The target is a PUA domain-containing protein from Haloarcula.

Target sequence: MSDDEFRGLRRAADYQFGGGGGTALFAGADALDVTHTSSGRPRQIHTTDGRVATYGDDGRFRLGLAGGSRLLDAFDAPRHRVVVGDESEPFIREGRNAFAKFVQSADSALRPGDEALVVHEDGTLLAVGRAELPGSGMDDFETGMAVKVRQGAEK

Starting nanobody binder, numbered sequentially along the chain: QVQLQESGGGLVQPGGSLRLSCAASGFTLSEYYMSWVRQAPGEGREWVSSIREDGSSTYYADSVKGRFTIARDNVKNTLYLLMDSLKSDDTAVYYCARYDFTDDDTLTEYWGQGTQVTVSS

In silico complex, binder last:
């Protein structure tokens, strides 16, 4: 992969996740394995720890757990986070969706369709997925899916 | 119809013990993640304990760990909460709950009517 292509990926991640997102997701570029579509566009980015992200046709990334972990390390709470407690942790780790009744707090800047890091109260990453509710007031919803989980951090 | 019926609550002195029961009907209890949740007067809901579908894992809130035991009897289709070393802070209405995750888009919740536990000297 060319230096220009990585710069493009980092810029796209910065727009999506905020300044520093591209550096976080794609640090250690020599150790990243990037697959491409038949037209030569980047599609999936992996490390030895697993999937960092899938790059969609819409120019947005869908996170894997390795990517979620990188963003978690790079951004301070509450950025990108949806916080749940002990009651739902085992469900979330198994890959079940995070329902609003279990949400204790969330990054108020999250919008439906954004990638979210589902974390335990102690800061541990439990899952990555797509926010289905706005982060502002997410803890006030009694019903509904807060995050559609893509991958849980199984023990 | 799915029904949950709690029983076994009562008045007990600090340090005492109780066993709560939750009789389930209309479904097979061992197919579902089951929980105990309590609510003290003027307080919000507080999760107490859960048991996995296959019974392989049990989970406890820090406030009850080491004192409470969740168990079930699949023949009687009944969930239990064994409470030891009870404290005044354990005073609450105790509910058993079933969460249904079979519809990815919807969480369905089933609750019993609750059973009162009062811990006082």
């Amino acid at each position: 992969m060319s230096d220009d292509e990585f710069r493009g990926l980092r810029r796209a991640a910065d727009y999506q996740f905020g300044g520093g997102g591209g550096t976080a997701l794609f640090a250690g570029a020599d150790a990243l394995d990037v697959t491409h579509t038949s037209s030569g566009r980047p599609r999936q980015i992996h490390t030895t720890d697993g999937r960092v992200a899938t790059y969609g046709d819409d120019g947005r990334f869908r996170l894997g757990l390795a990517g979620g972990s990188r963003l978690l390390d790079a951004f301070d709470a509450p950025r990108h986070r949806v916080v749940v407690g002990d009651e739902s942790e085992p469900f979330i780790r198994e890959g079940r969706n995070a329902f609003a009744k279990f949400v204790q707090s969330a990054d108020s800047a999250l919008r439906p369709g954004d990638e979210a890091l589902v974390v335990h109260e102690d800061g541990t990453l439990l899952a990555v997925g797509r926010a289905e509710l706005p982060g502002s007031g997410m803890d006030d919803f009694e019903t509904g899916m807060a995050v559609k989980v893509r991958q849980g951090a199984e023990k | 119809q799915v029904q949950l019926q709690e029983s076994g609550g009562g008045l007990v002195q600090p340090g005492g013990s109780l066993r709560l029961s939750c009789a389930a009907s209309g479904f097979t209890l061992s197919e579902y993640y089951m929980s105990w949740v309590r609510q003290a007067p003027g307080e919000g809901r507080e999760w107490v304990s859960s048991i996995r579908e296959d019974g392989s894992s049990t989970y406890y809130a820090d406030s009850v760990k080491g004192r409470f035991t969740i168990a079930r009897d699949n023949v009687k289709n009944t969930l239990y909460l064994l409470m030891d070393s009870l404290k005044s802070d354990d005073t609450a209405v105790y509910y058993c709950a079933r969460y249904d995750f079979t519809d990815d888009d919807t969480l369905t919740e089933y609750w019993g009517q609750g059973t009162q536990v009062t811990v006082s000297s």

All structures and outcomes here are computed predictions, not experimental measurements.

## Mutant 1: position 30

What effect does Ser30→Asp have on the binder's affinity for the target?

Prediction: There is no discernible effect on affinity. Neither serine nor aspartate makes a lasting target contact from this CDR1 position. Elsewhere, binder Arg45 loses its salt bridge to target Glu87, at no apparent cost. The starting design remains the template, the best design so far.

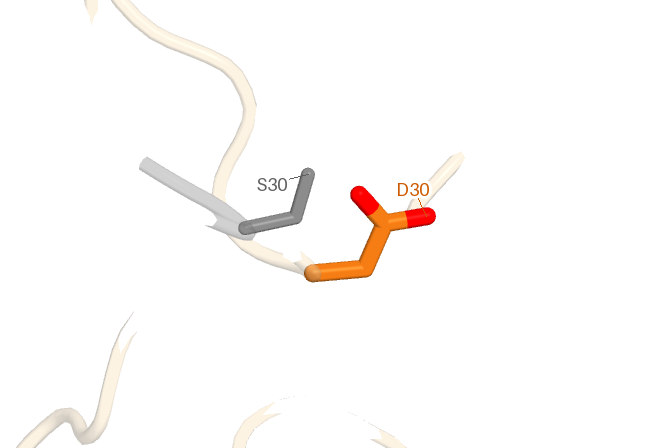
Ser30→Asp, with the old side chain gray and the new one orange; target residues, blue in close-ups, are too distant to appear. Throughout, dashed lines are the polar contacts of just the one model drawn; a bond that most other predictions lack is treated as absent in the text.

## Mutant 2: positions 104 and 106

Does Asp104→Leu + Thr106→Val make the nanobody bind better?

Prediction: No, binding stays about the same. In CDR3, Asp104 has a backbone hydrogen bond to target Asn97, whereas Leu104 only brushes target Phe99 and Met145. Residue 106 grazes Phe99 as either threonine or valine, and the binder's Arg45 salt bridge again disappears. The added nonpolar surface seems to find little to pack against, and neither replacement is kept.

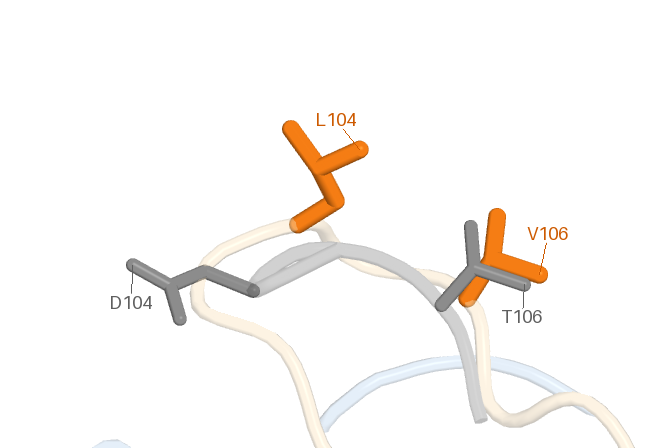
Asp104→Leu + Thr106→Val, with the old binder overlaid on the new pose and no target residue near enough to draw.

## Mutant 3: position 99

True or false: would Tyr99→His boost affinity for the target?

Prediction: False; affinity goes down. Tyr99 in CDR3 hydrogen-bonds to target Glu87 and rests against target Phe91 and Phe102. The mutant cannot be placed reliably on the target, so its contacts are unknown. Histidine is shorter and may be unable to reach the carboxylate while also covering the aromatic rings. Tyr99 stays.

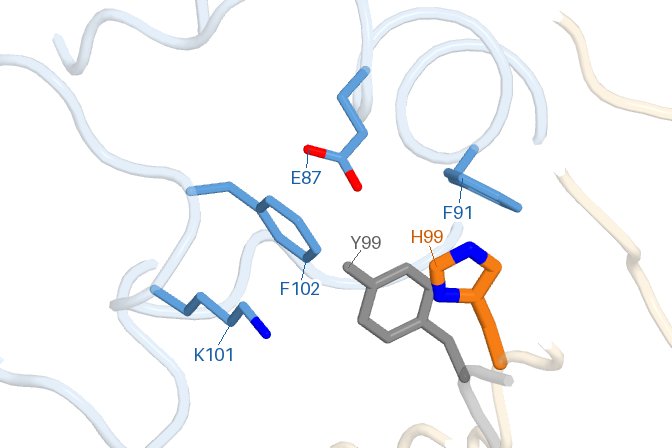
Tyr99→His beside target Glu87, Phe91, Lys101 and Phe102.

## Mutant 4: position 33

Does the Tyr33→Arg mutant enhance binding?

Prediction: No, it reduces binding. The CDR1 tyrosine lies against target Phe91, and with arginine no dependable binding geometry emerges. A flexible, charged side chain is probably a poor substitute for a ring on this nonpolar surface. The template is unchanged.

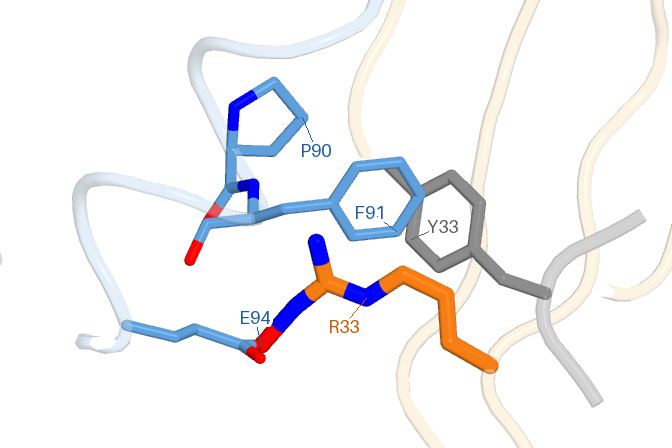
Tyr33→Arg with target Pro90, Phe91 and Glu94.

## Mutant 5: position 33

How does Tyr33→Trp affect affinity?

Prediction: Affinity increases. Tryptophan keeps the contact with target Phe91 and extends it to target Pro90. Unlike arginine, it preserves an aromatic face, and its larger ring system plausibly covers more of this helical patch. The gain comes despite loss of the salt bridge between binder Arg45 and target Glu87. Trp33 enters the template.

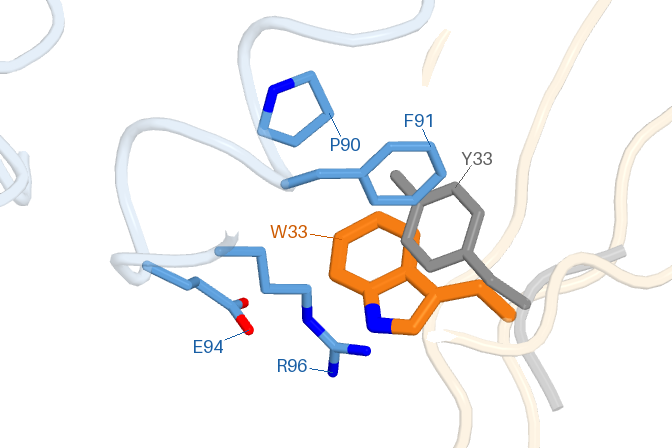
Tyr33→Trp with target Pro90, Phe91, Glu94 and Arg96.

## Mutant 6: positions 101 and 106

Does the nanobody bind better with Phe101→Gln + Thr106→Trp?

Prediction: No, it binds far worse. In the template's CDR3, Phe101 nestles against target Phe91, Arg96 and Phe99, while Thr106 only skims Phe99. The mutant's position on the target is uncertain. Glutamine may give up valuable aromatic packing, or tryptophan may crowd the loop, but the two effects cannot be separated. Both replacements are dropped.

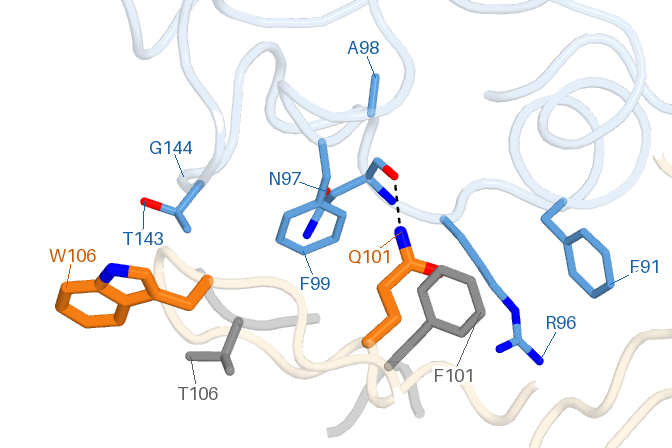
Phe101→Gln + Thr106→Trp among target residues including Phe91, Arg96, Asn97, Phe99 and Gly144.

## Mutant 7: positions 59 and 101

True or false: would Tyr59→Ile + Phe101→Glu raise affinity?

Prediction: False; affinity falls. The pair removes the CDR2 ring that lies on target Pro90 and the CDR3 ring that meets target Phe91, Arg96 and Phe99. No trustworthy complex results. Although glutamate could in principle pair with Arg96, burying its charge beside two phenylalanines is likely to be costly. Both mutants lacking binder Phe101 fare poorly, but each carries a second replacement that may share the blame. The template stands.

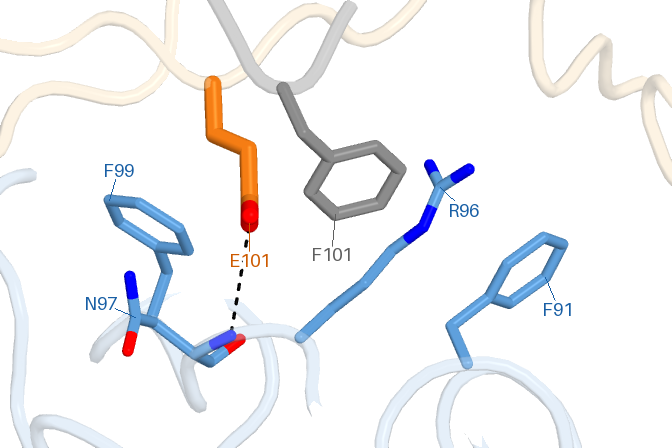
Phe101→Glu with target Phe91, Arg96, Asn97 and Phe99.

## Mutant 8: position 109

Does the Glu109→Ile mutant strengthen binding?

Prediction: Yes, it strengthens binding. Glu109 in CDR3 both lies against target Lys101 and forms a salt bridge with it, while isoleucine keeps only the packing. An exposed salt bridge often yields little once the cost of displacing water is paid, and isoleucine may suit the hydrocarbon stem of the lysine. The contacts alone do not explain the gain, however. Ile109 is carried forward.

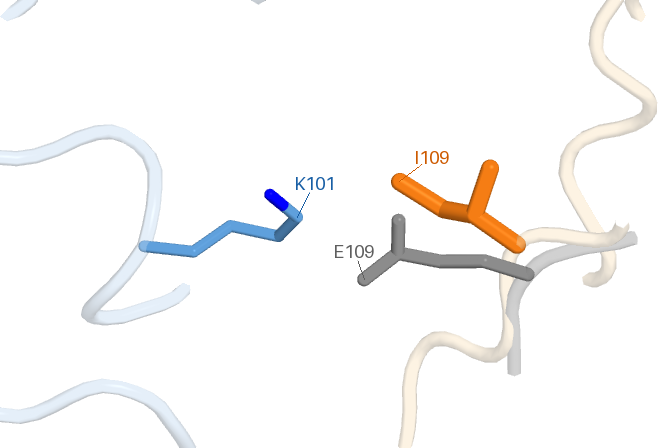
Glu109→Ile next to target Lys101.

## Mutant 9: positions 52 and 109

What does Arg52→Ile + Ile109→Asp do to affinity?

Prediction: Affinity decreases sharply. In the template, Arg52 of CDR2 forms a salt bridge with target Glu94, and Ile109 leans on target Lys101. The mutant has no well-defined binding arrangement. Isoleucine cannot supply the charge that pairs with Glu94, and aspartate puts an acid back where a nonpolar residue outperforms glutamate. Either could contribute, and neither is kept.

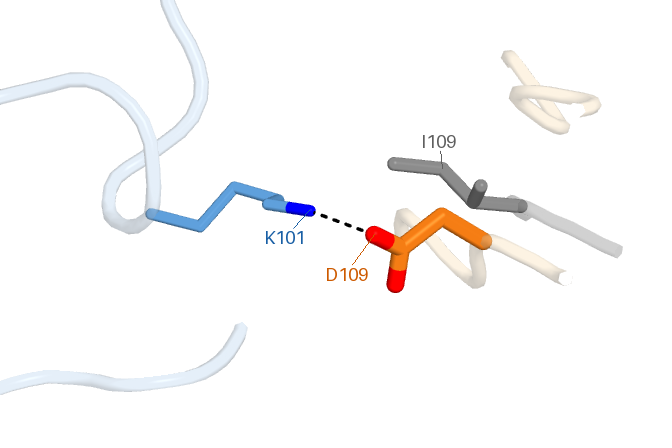
Ile109→Asp next to target Lys101.

## Mutant 10: position 107

Does Leu107→Trp make the binder hold the target more tightly?

Prediction: No, it binds much more weakly. Leu107 in CDR3 fits against target Phe99 and Phe102, and with tryptophan the binder can no longer be positioned with confidence. Since both side chains are hydrophobic, size or shape is the likely problem: a broad, rigid indole may not fit where leucine does. Leu107 stays.

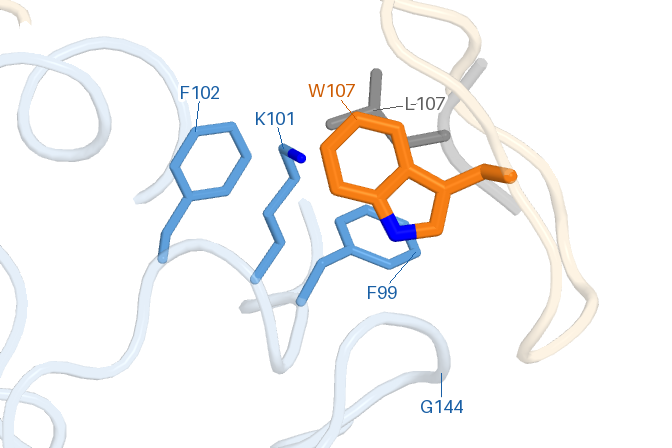
Leu107→Trp with target Phe99, Lys101, Phe102 and Gly144.

## Mutant 11: positions 57 and 104

True or false: would Ser57→Lys + Asp104→Val boost affinity?

Prediction: True, affinity goes up. Ser57 in CDR2 has no persistent partner, whereas lysine just reaches target Glu94. Position 104 exchanges its backbone hydrogen bond to target Asn97 for light contact with Asn97, Phe99 and Met145. Nearby, binder Trp33 gains packing against target Arg96, and binder Arg52 against target Glu94, although Arg52 also approaches the like charge of Arg96.

A positive charge near Glu94 and closer packing by these neighbours may both help, but neither replacement can be credited alone. Both join the template.

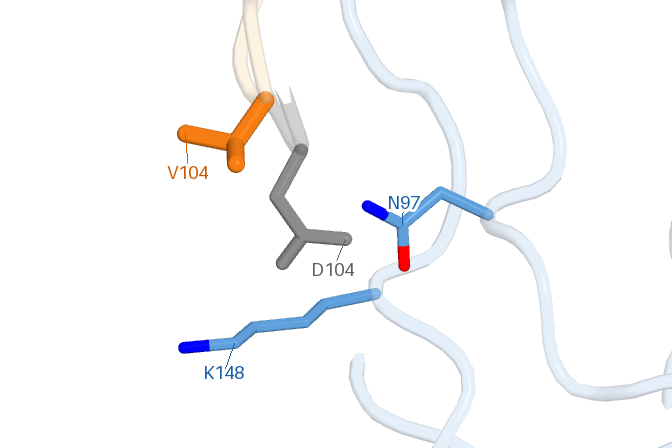
Asp104→Val with target Asn97 and Lys148.

## Mutant 12: positions 33 and 59

Does the Trp33→Phe + Tyr59→Pro mutant enhance binding?

Prediction: No, it greatly reduces binding. In this template Trp33 spans target Pro90, Phe91, Glu94 and Arg96, of which phenylalanine retains only Phe91. Pro59 still meets target Pro90 but lacks the tyrosine's hydrogen bond to Glu94, and proline may also distort the binder's backbone. The combined loss of contact probably accounts for the drop. The template is unchanged.

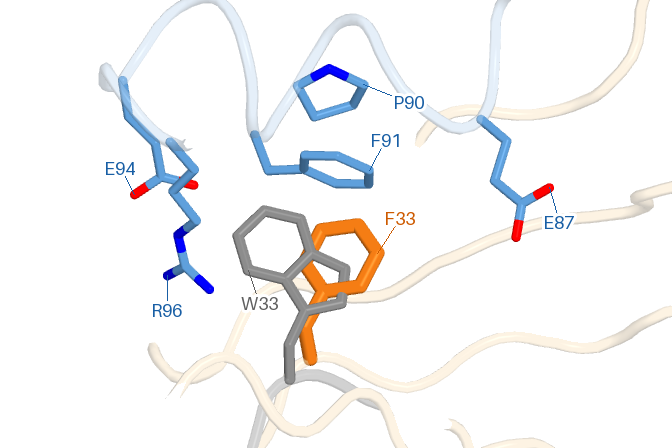
Trp33→Phe with target Glu87, Pro90, Phe91, Glu94 and Arg96.

## Mutant 13: positions 59 and 103

How does affinity respond to Tyr59→Trp + Asp103→Asn?

Prediction: Affinity increases. Trp59 stays on target Pro90 and lies against target Glu94 instead of hydrogen-bonding to it, while binder Lys57 now forms a salt bridge with that glutamate. In CDR3, Asn103 loses the faint contact that aspartate has with target Phe99. The new interactions cluster around position 59, which suggests that the tryptophan matters more, though this pair alone cannot establish it. Both replacements are carried forward.

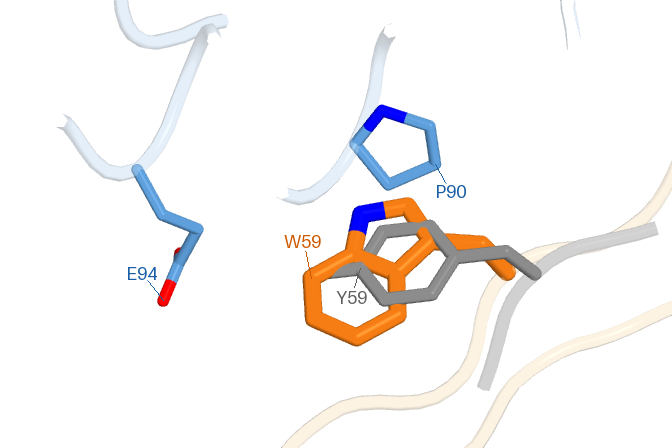
Tyr59→Trp with target Pro90 and Glu94.

## Mutant 14: position 105

Does Asp105→Glu make the nanobody bind better?

Prediction: No, binding stays about the same. With either acid, the backbone of this CDR3 residue hydrogen-bonds to the backbone of target Met145. The side chain takes no direct part in that bond, which may be why lengthening it makes little difference. The template keeps Asp105.

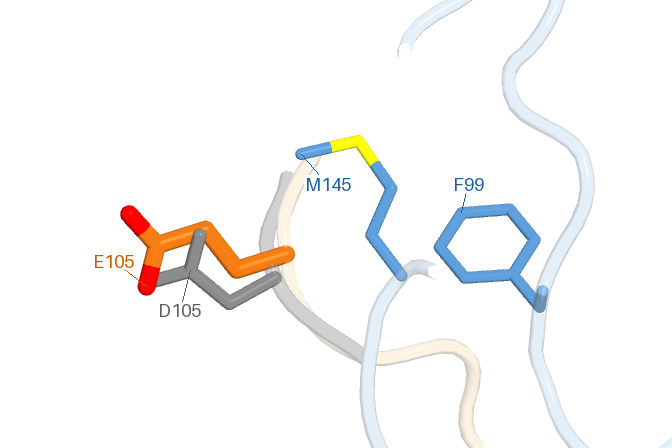
Asp105→Glu with target Phe99 and Met145.

## Mutant 15: position 103

True or false: would Asn103→Leu improve affinity?

Prediction: False; affinity stays level. Neither asparagine nor leucine holds a stable contact with the target, so the extra hydrophobic surface presumably has no partner to bury itself against. Asn103 stays.

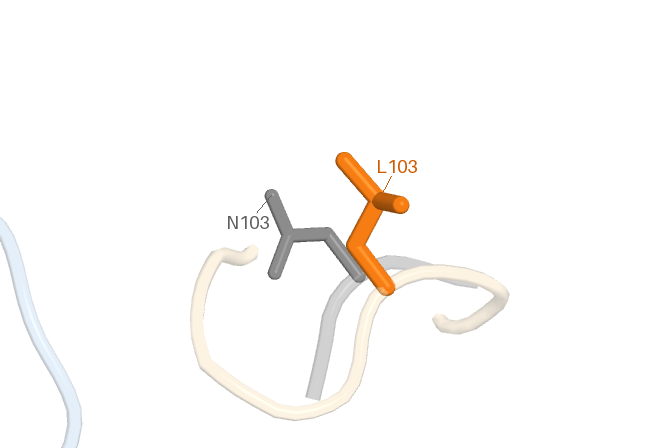
Asn103→Leu, with no target residue close enough to show.

## Mutant 16: position 107

Does the Leu107→Arg mutant strengthen binding?

Prediction: No, it weakens binding severely. Leu107 sits against target Phe99 and Phe102 and has a backbone hydrogen bond to target Lys101, while arginine keeps no consistent contact. Binder Arg52 also loses its packing against target Glu94. Binder Tyr99, Val104 and Ile109 pick up contacts with target Phe102, Phe99 and Lys101, respectively, but these do not compensate. Together with the tryptophan result, this suggests a site suited to a medium-sized nonpolar side chain. Leu107 is retained.

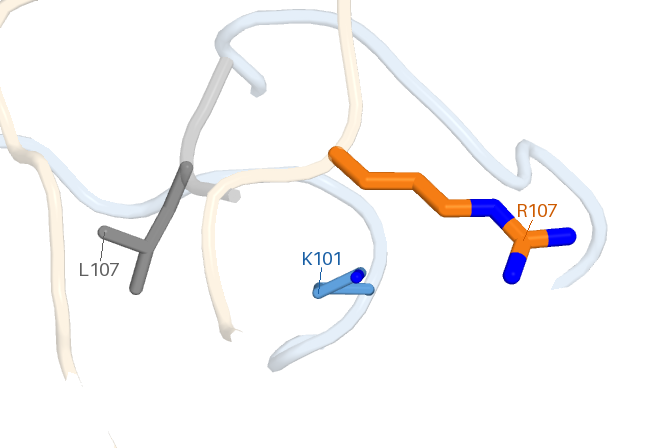
Leu107→Arg near target Lys101, with the old binder overlaid on the new pose.

## Mutant 17: position 103

What effect does Asn103→Asp have on affinity?

Prediction: There is no discernible effect on affinity. Asparagine has no regular target contact, and restoring aspartate brings back only a glancing one with target Phe99. Because this undoes half of mutant 13 without erasing its advantage, it points to Tyr59→Trp as the source of that gain. The template keeps Asn103.

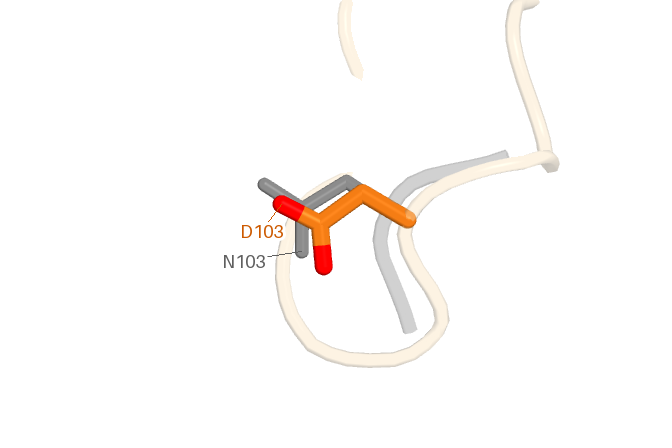
Asn103→Asp, with no target residue near enough to draw.

## What the target wants from a binder

The best design overall is mutant 13, which is predicted to bind far better than the starting nanobody. It carries Tyr33→Trp + Ser57→Lys + Tyr59→Trp + Asp103→Asn + Asp104→Val + Glu109→Ile.

Final sequence: QVQLQESGGGLVQPGGSLRLSCAASGFTLSEYWMSWVRQAPGEGREWVSSIREDGSKTWYADSVKGRFTIARDNVKNTLYLLMDSLKSDDTAVYYCARYDFTNVDTLTIYWGQGTQVTVSS

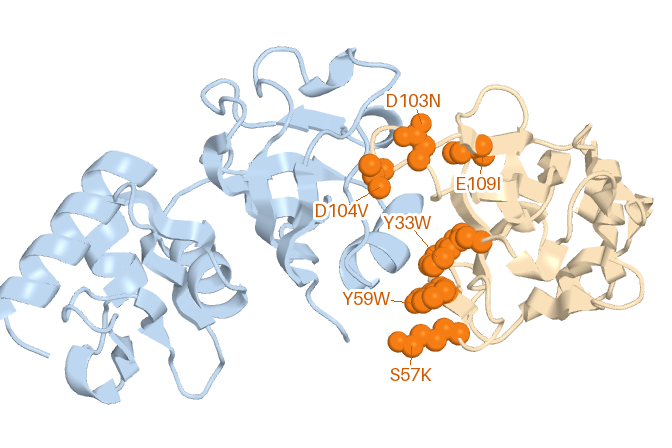
The final complex, with the target pale blue, the binder pale orange and the side chains that differ from the start as orange spheres.

The predictions favor large aromatic side chains over target Pro90 and Phe91, with tryptophan the best of those tried at binder positions 33 and 59. Framework Trp47 adjoins them on target Asp86, Glu87 and Pro90, though it is never varied. In CDR3, they favor keeping Tyr99 for its hydrogen bond to target Glu87, Leu107 against target Phe99 and Phe102, and probably Phe101 among target Phe91, Arg96 and Phe99.

Around this core, the best model has complementary charges: binder Arg52 and Lys57 pair with target Glu94, and binder Glu53 with target Arg96. Not every salt bridge is worth keeping, since isoleucine is favored over glutamate at binder position 109. Binder position 105 contributes through its backbone and accepts either acid, while positions 30 and 103 are indifferent to the replacements tried.

The predictions argue against arginine at binder positions 33 and 107, histidine at 99 and the bulk of tryptophan at 107. On the less certain evidence of paired replacements, they also discourage a polar residue at 101, proline at 59 and removing the positive charge at 52.